Scientist: The target is Fffdb596-a682-419e-947d-cf7e28dbb15f from Chaetomiaceae, possibly one domain of it: MSRRNVLDFADQFVPFVPVAVQAHHLVNHLLQSGCDWGRLYGEALRGWFLANHGSDEERWFDAIISELKWRG

The starting binder is a nanobody, numbered sequentially along its chain: DVQLVESGGGVVQPGGSLRLSCVASGYTHRPYGTGWYRQAPGKEREKVAHIDGGGYILYADSAKGRFTISRDESKNTVYLQMNSLRPEDTAAYYCRAWDHSQYQWYWGQGTLVTVSS

Here is the predicted structure of the unmutated complex.
């Protein structure tokens, strides 16, 4: 059984909380914990690209990217 | 309002090449990221390639080694050079661009690519 990844959609998504709120808190937590902005952006962009267009996973990574762009 | 116009589609034989163009207009600021998508008959629209404002370039596995995305900022144009085309590349190709000033994505109307003998 794999451990959940920090940005993994399956590990992070909570269906009753707005995606934007979840993305804001996760990005804030990771940056405050010392994660590199560029690494997070690259990982999020890759996840977004690999996700099927129109999927919940795509929306999740899109929200993460939007949060990172706002801070960048 | 932002407008994206694709061109360069057509009918080619397998192994042939096409260069698609996506010209952007109506921006207050230049687009941050632009990607190419395609939709074959009866299939869902899928990502093909993406070039981001930060210099990141991504390709779908089906496109790697055959397609090249590039940008000419002086013309507000993003290209998709498609080489070694196969019948399974037959689709409508759409560009999609992020406008950072409007904080939203925009779609083009599409250009048709047909690969057949």
């Amino acid at each position: 059984m794999s451990r959940r990844n920090v940005l993994d959609f399956a590990d992070q998504f909570v269906p009753f909380v707005p995606v934007a709120v979840q993305a804001h808190h996760l990005v804030n937590h990771l940056l405050q914990s010392g994660c590199d902005w560029g690494r997070l952006y690259g990982e999020a962009l890759r996840g977004w690209f690999l996700a099927n267009h129109g999927s919940d996973e795509e929306r999740w990574f899109d929200a993460i990217i939007s949060e990172l762009k706002w801070r960048g | 309002d932002v407008q994206l116009v694709e061109s360069g589609g057509g009918v080619v034989q397998p192994g042939g090449s096409l260069r698609l163009s996506c010209v952007a207009s109506g921006y207050t600021h230049r687009p941050y990221g632009t990607g190419w998508y395609r939709q074959a008959p009866g299939k869902e629209r899928e990502k093909v390639a993406h070039i981001d404002g930060g210099g990141y370039i991504l390709y779908a596995d089906s496109a790697k080694g055959r397609f090249t995305i590039s940008r000419d900022e002086s013309k507000n144009t993003v290209y998709l050079q498609m080489n070694s085309l196969r019948p399974e590349d037959t689709a409508a190709y759409y560009c999609r661009a992020w406008d950072h000033s409007q904080y939203q994505w925009y779609w083009g109307q599409g250009t048709l690519v047909t690969v057949s003998s």

Where does it sit?

Colleague: On a largely helical surface. Its CDR2 loop covers target Tyr41, Leu45, Trp48 and Phe49, while CDR3 reaches Trp48, Ser66 and Lys69. In the framework, binder Lys47 pairs with target Glu58, and binder Tyr37 and Trp107 rest against target His53. All structures and outcomes here are computed predictions, not measurements. Each design is compared with its parent, the best so far.

Scientist: Is Tyr32 to Ile with Tyr56 to Trp harmful or helpful to the complex?

Colleague: Very harmful, by prediction. In the parent, CDR1's Tyr32 leans on target Lys69, and CDR2's Tyr56 on target Tyr41, Gly42 and Leu45. The new design cannot be placed reliably, so the cause is unclear.

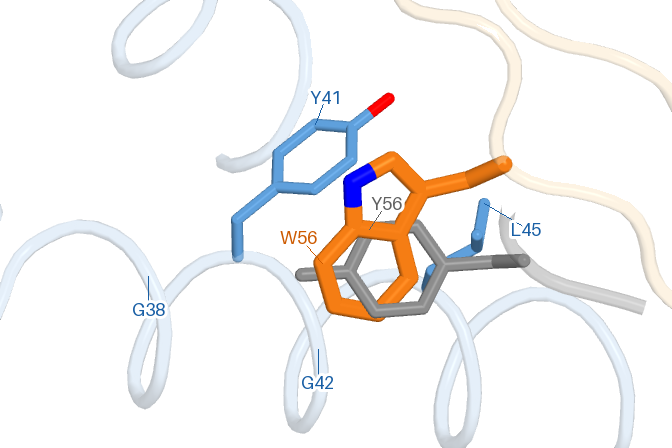
Tyr56 to Trp near target Tyr41, Gly42 and Leu45, with the old side chain gray, the new one orange and target residues blue. These views use one predicted model apiece and draw its polar contacts as dashes; the discussion ignores those that don't recur across predictions.

Scientist: Is Asp52 to Tyr with Tyr59 to Phe, both in CDR2, likely to strengthen binding?

Colleague: No, it probably weakens it greatly, and again no trustworthy pose emerges. Asp52 hydrogen-bonds to target Tyr41 and touches Leu45, whereas Tyr59 only grazes target Phe49. A bulky ring at 52 may not fit, but neither substitution is tested alone.

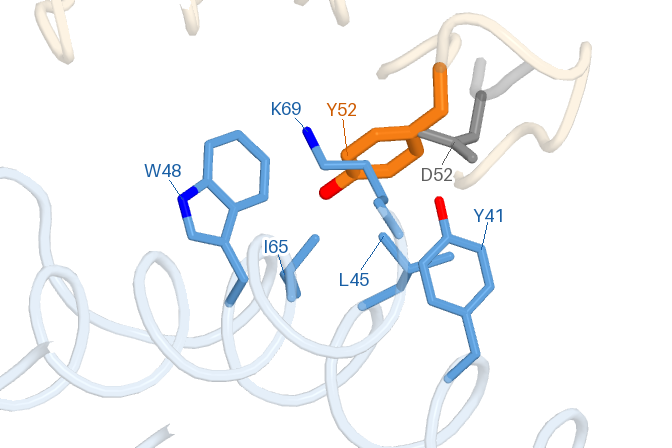
Asp52 to Tyr near target Tyr41, Leu45 and Trp48.

Scientist: Say whether Gly54 to Leu with Trp98 to Ile raises binding.

Colleague: It does, in the prediction, and this becomes the parent. Glycine offers no side chain, while Leu54 reaches target Trp37 and Tyr41. In CDR3, Trp98 only brushes target Lys69, but Ile98 sits against Trp48. Binder His100 shifts from target Lys69 to Trp48, Asp62 and Ile65. Covering aromatic surface plausibly outweighs the losses, which include binder Tyr32's contact with Lys69.

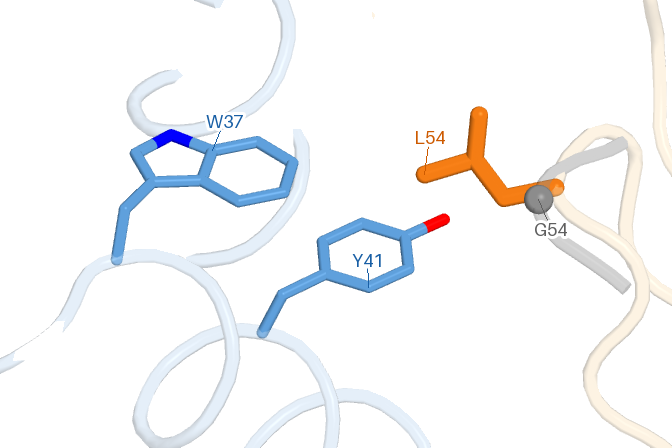
Gly54 to Leu beside target Trp37 and Tyr41.

Scientist: After His50 to Tyr, Asp52 to Glu and Ser101 to Pro, does the binder bind more or less avidly?

Colleague: Apparently neither; predicted binding is about the same, so the parent stays. Tyr50 covers target Trp48 and Phe49 as histidine does, and Glu52 keeps the hydrogen bond to target Tyr41. Pro101 gains contact with target Ser66, while binder His100 and Tyr103 lose theirs. It looks like an even trade.

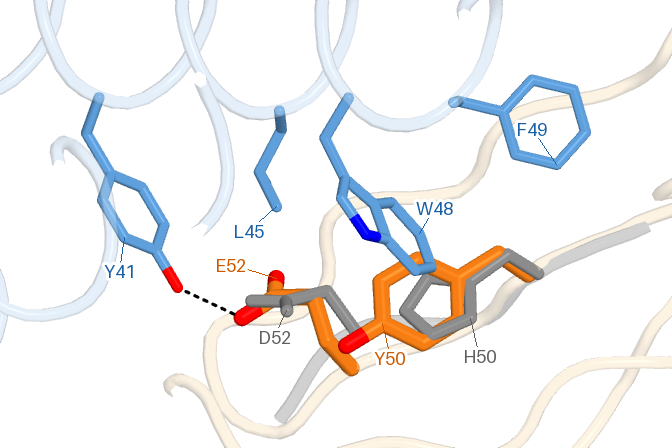
His50 to Tyr and Asp52 to Glu near target Tyr41, Leu45, Trp48 and Phe49.

Scientist: Do His50 to Thr and Ile98 to Thr make this a weaker binder?

Colleague: Yes, far weaker in the model, with no dependable pose. Both original residues lie against target Trp48, and His50 also meets Phe49. Short, polar threonines would presumably cover those rings poorly.

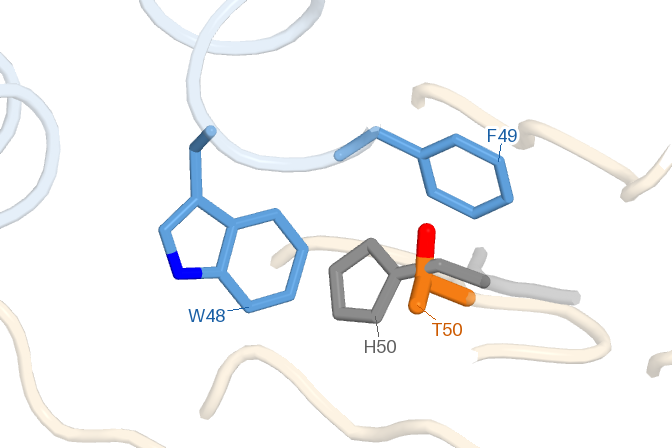
His50 to Thr beside target Trp48 and Phe49.

Scientist: Is Gly53 to Asp with His100 to Phe harmful or helpful?

Colleague: Helpful, the prediction says, and both carry forward. Position 53 goes from no stable contact to a salt bridge with target Lys69. Phe100 gives up histidine's hydrogen bond to target Asp62 but keeps the packing on Trp48 and Ile65 and the backbone bond to Ser66. The charge pair, the more hydrophobic ring or both could be responsible.

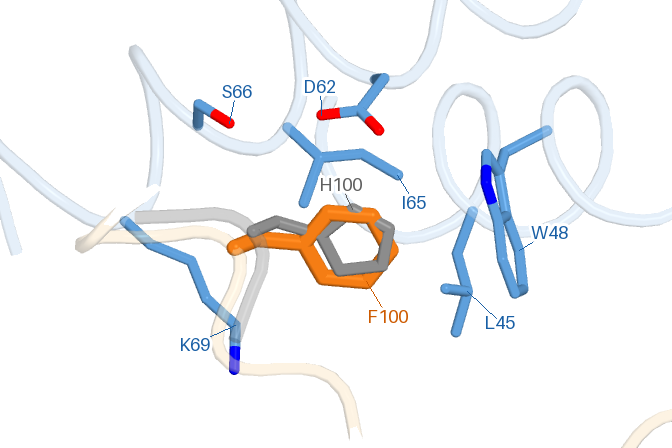
His100 to Phe among target Trp48, Asp62, Ile65 and Ser66.

Scientist: Is Arg96 to Ser with Ile98 to Val likely to strengthen binding?

Colleague: No, it probably weakens it. Arg96, in CDR3, only skims target Trp48, His53 and Glu58, and serine makes no lasting contact. Valine, one carbon shorter than isoleucine, loses target Trp48. Both side chains may simply be too short.

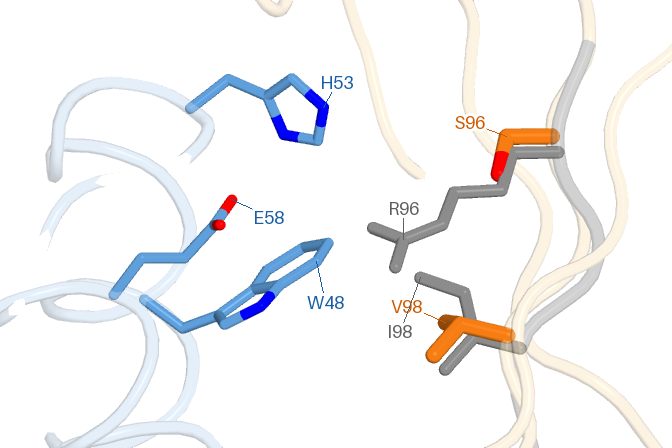
Ile98 to Val and Arg96 to Ser near target Trp48, His53 and Glu58.

Scientist: Say whether Pro31 to Asp, Ser101 to Arg and Gln102 to Leu raise binding.

Colleague: They do, as modelled, giving a new parent. Ser101 rests only on target Lys69, while Arg101 also lies along Trp70 and makes backbone hydrogen bonds to Ser66 and Trp70. Leu102 reaches that tryptophan too, which glutamine does not. Position 31, in CDR1, has no steady contact either way. Covering Trp70 is the likeliest benefit, even though binder Ile98 slips off target Trp48.

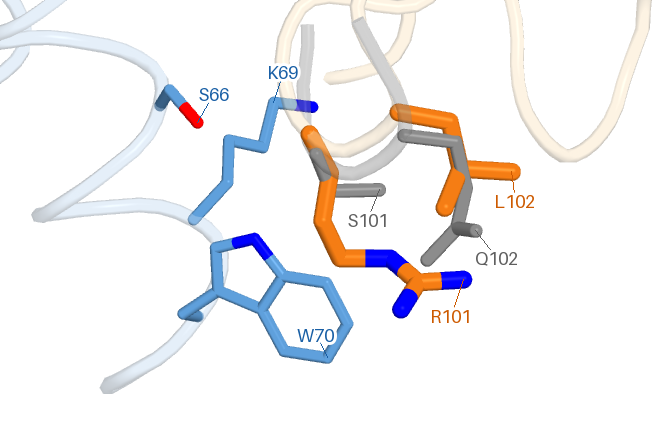
Ser101 to Arg and Gln102 to Leu near target Ser66, Lys69 and Trp70.

Scientist: After Asp53 to Ser and Arg101 to Pro, does it bind more or less avidly?

Colleague: Much less avidly, the model suggests. Ser53 cannot form the salt bridge to target Lys69, though binder Asp99 picks one up. Pro101 touches only target Ser66, losing arginine's backbone bonds, and binder Leu102 leaves Trp70. Proline at 101 appeared earlier in a neutral design, but that parent had no firm hold on Trp70 to lose.

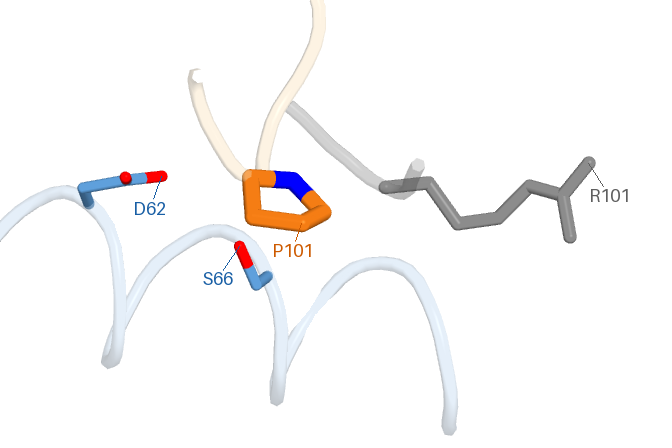
Arg101 to Pro near target Asp62 and Ser66, with the old binder laid onto the new pose.

Scientist: Do Asp52 to Ala and Leu58 to Val make it a weaker binder?

Colleague: Yes, a much weaker one is predicted. Ala52 loses the hydrogen bond to target Tyr41 and most of its packing. Leu58 spans target Leu45, Arg46 and Phe49, but valine reaches only Phe49. Binder Asp53 takes over bonding to Tyr41, which apparently cannot make up for the thinner CDR2 surface.

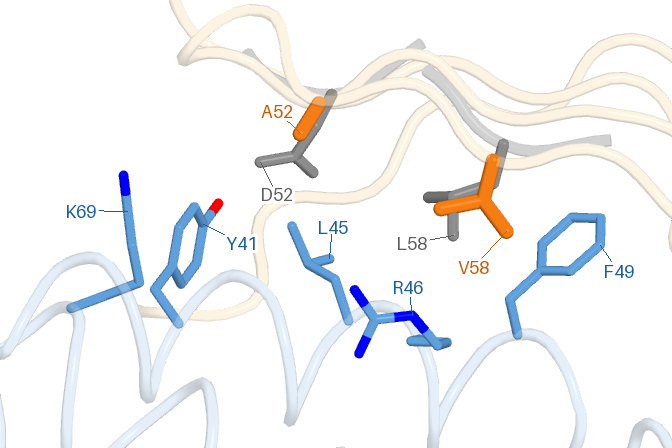
Leu58 to Val and Asp52 to Ala near target Tyr41, Leu45, Arg46 and Phe49.

Scientist: Is Phe100 to Tyr with Tyr103 to Gly harmful or helpful?

Colleague: Predicted to be harmful. Phe100 nestles among target Leu45, Trp48 and Ile65, whereas tyrosine meets Lys69 instead, perhaps because its hydroxyl suits that greasy patch poorly. Gly103 gives up tyrosine's contacts with target Asp62 and Ser66, and binder Arg101 loses its backbone bonds.

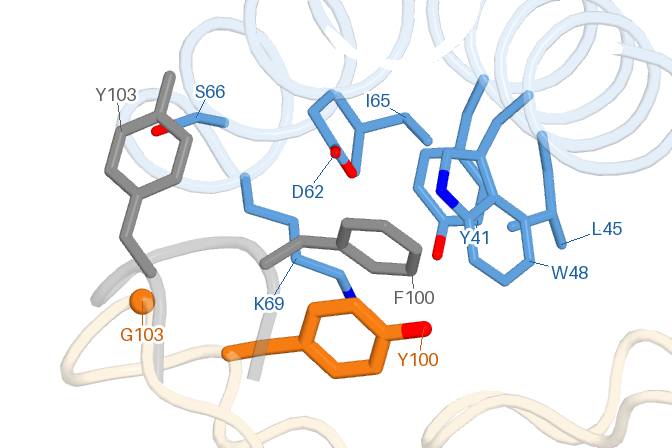
Phe100 to Tyr and Tyr103 to Gly near target Leu45, Trp48, Asp62, Ile65, Ser66 and Lys69.

Scientist: Is Tyr56 to Pro with Trp105 to Ser likely to strengthen binding?

Colleague: Yes, likely, and this is the new parent. Pro56 keeps only target Leu45, dropping tyrosine's packing on Tyr41 and Gly42 and its hydrogen bond to the Gly38 backbone. Position 105, in CDR3, has no steady contact before or after. Binder Leu54 gains target Lys69 and binder Tyr103 gains Ala63, but the contacts don't really explain the improvement. Proline might stiffen CDR2.

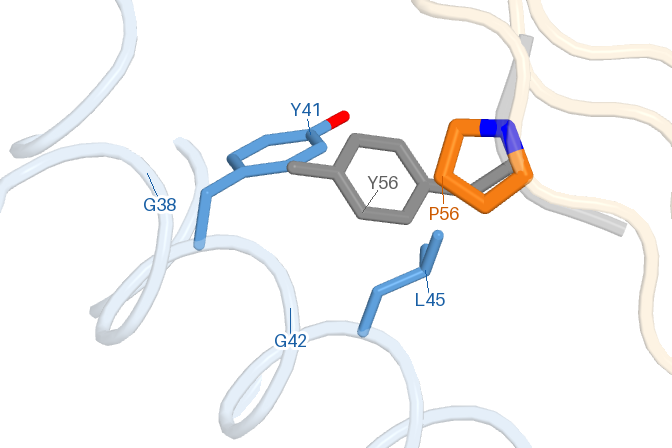
Tyr56 to Pro near target Gly38, Tyr41, Gly42 and Leu45.

Scientist: Say whether Leu54 to Ile with Tyr103 to Leu raises binding.

Colleague: It doesn't; computed binding is essentially flat, and the parent stays. Ile54 meets the same target residues, Trp37, Tyr41 and Lys69. Leu103 retains target Asp62 and Ser66, missing only Ala63. Both sites seem to accept another sizeable nonpolar side chain.

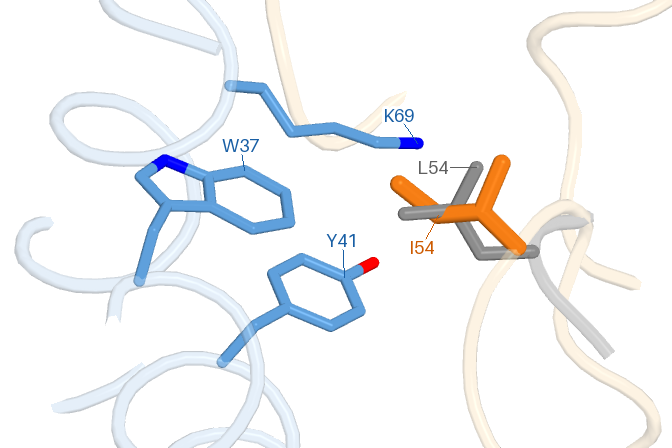
Leu54 to Ile beside target Trp37, Tyr41 and Lys69.

Scientist: After Arg96 to Ile and Tyr103 to Asp, does it bind more or less avidly?

Colleague: Less avidly, by prediction. Asp103 replaces tyrosine's packing with a negative charge next to target Asp62, which should repel it. Ile96 loses arginine's light contacts, including the one with target Glu58, and that may contribute too.

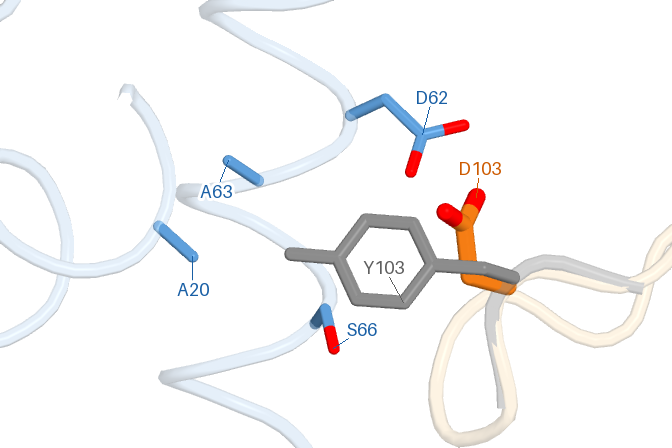
Tyr103 to Asp near target Asp62, Ala63 and Ser66.

Scientist: Do Leu54 to Gly, Leu102 to Thr and Tyr103 to Gly make it a weaker binder?

Colleague: Yes, weaker as modelled. Gly54 retains only a trace of contact with target Tyr41, Thr102 leaves Trp70, and Gly103 leaves Asp62, Ala63 and Ser66. Binder Asp53's salt bridge also goes. So much is lost together that no single substitution can be blamed.

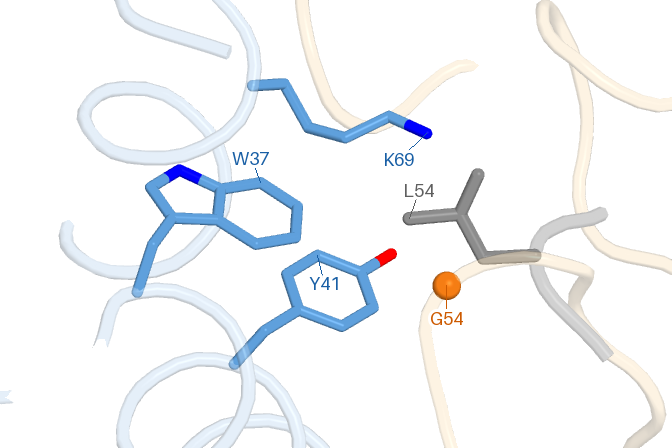
Leu54 to Gly beside target Trp37, Tyr41 and Lys69.

Scientist: Is Leu54 to Phe with Phe100 to Ile harmful or helpful?

Colleague: Severely harmful, according to the prediction. Phe54 keeps leucine's partners, but Ile100 abandons target Leu45, Trp48, Ile65 and Ser66 for Lys69. Binder Asp53 loses its salt bridge, and binder Asp52 and Pro56 come off target Leu45. I suspect the missing ring at 100, though extra bulk at 54 could also displace CDR2.

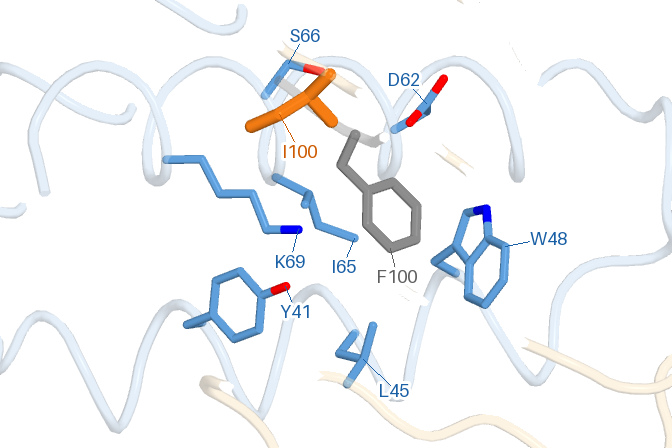
Phe100 to Ile near target Leu45, Trp48, Ile65, Ser66 and Lys69.

Scientist: Which design is best overall?

Colleague: The one that introduces Pro56 and Ser105, on top of Asp31, Asp53, Leu54, Ile98, Phe100, Arg101 and Leu102. It is predicted to bind far better than the start, with a confidently modelled interface: DVQLVESGGGVVQPGGSLRLSCVASGYTHRDYGTGWYRQAPGKEREKVAHIDDLGPILYADSAKGRFTISRDESKNTVYLQMNSLRPEDTAAYYCRAIDFRLYQSYWGQGTLVTVSS

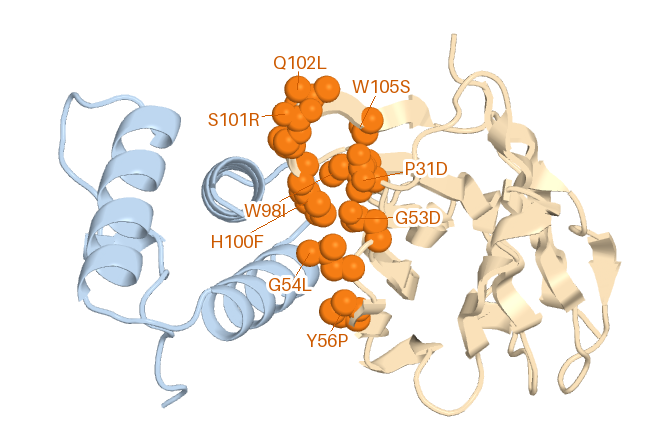
The final complex, with the target pale blue, the binder pale orange and side chains that differ from the start as orange spheres.

Scientist: What does this target want from a binder?

Colleague: The predictions favor covering its hydrophobic side chains, though every inference comes from combined substitutions. In CDR2, that means His or Tyr at 50 over target Trp48 and Phe49, Leu or Ile at 54 against Trp37 and Tyr41, and Pro56 and Leu58 on Leu45. In CDR3, they favor Ile98 by target Trp48, Phe100 among Leu45, Trp48 and Ile65, Arg101 and Leu102 on Trp70, and Tyr or Leu at 103.

For polar contacts, they favor Asp or Glu at 52 bonding to target Tyr41, and Asp53 pairing with target Lys69. Framework Tyr37, Lys47 and Trp107 hold their contacts in the final design, but are never varied.

They disfavor shrinking the packing residues at 50, 58, 98, 102 and 103, putting Ala or Tyr at 52, exchanging Phe100 for Tyr or Ile, replacing Arg96 or Arg101, and placing an acid beside target Asp62.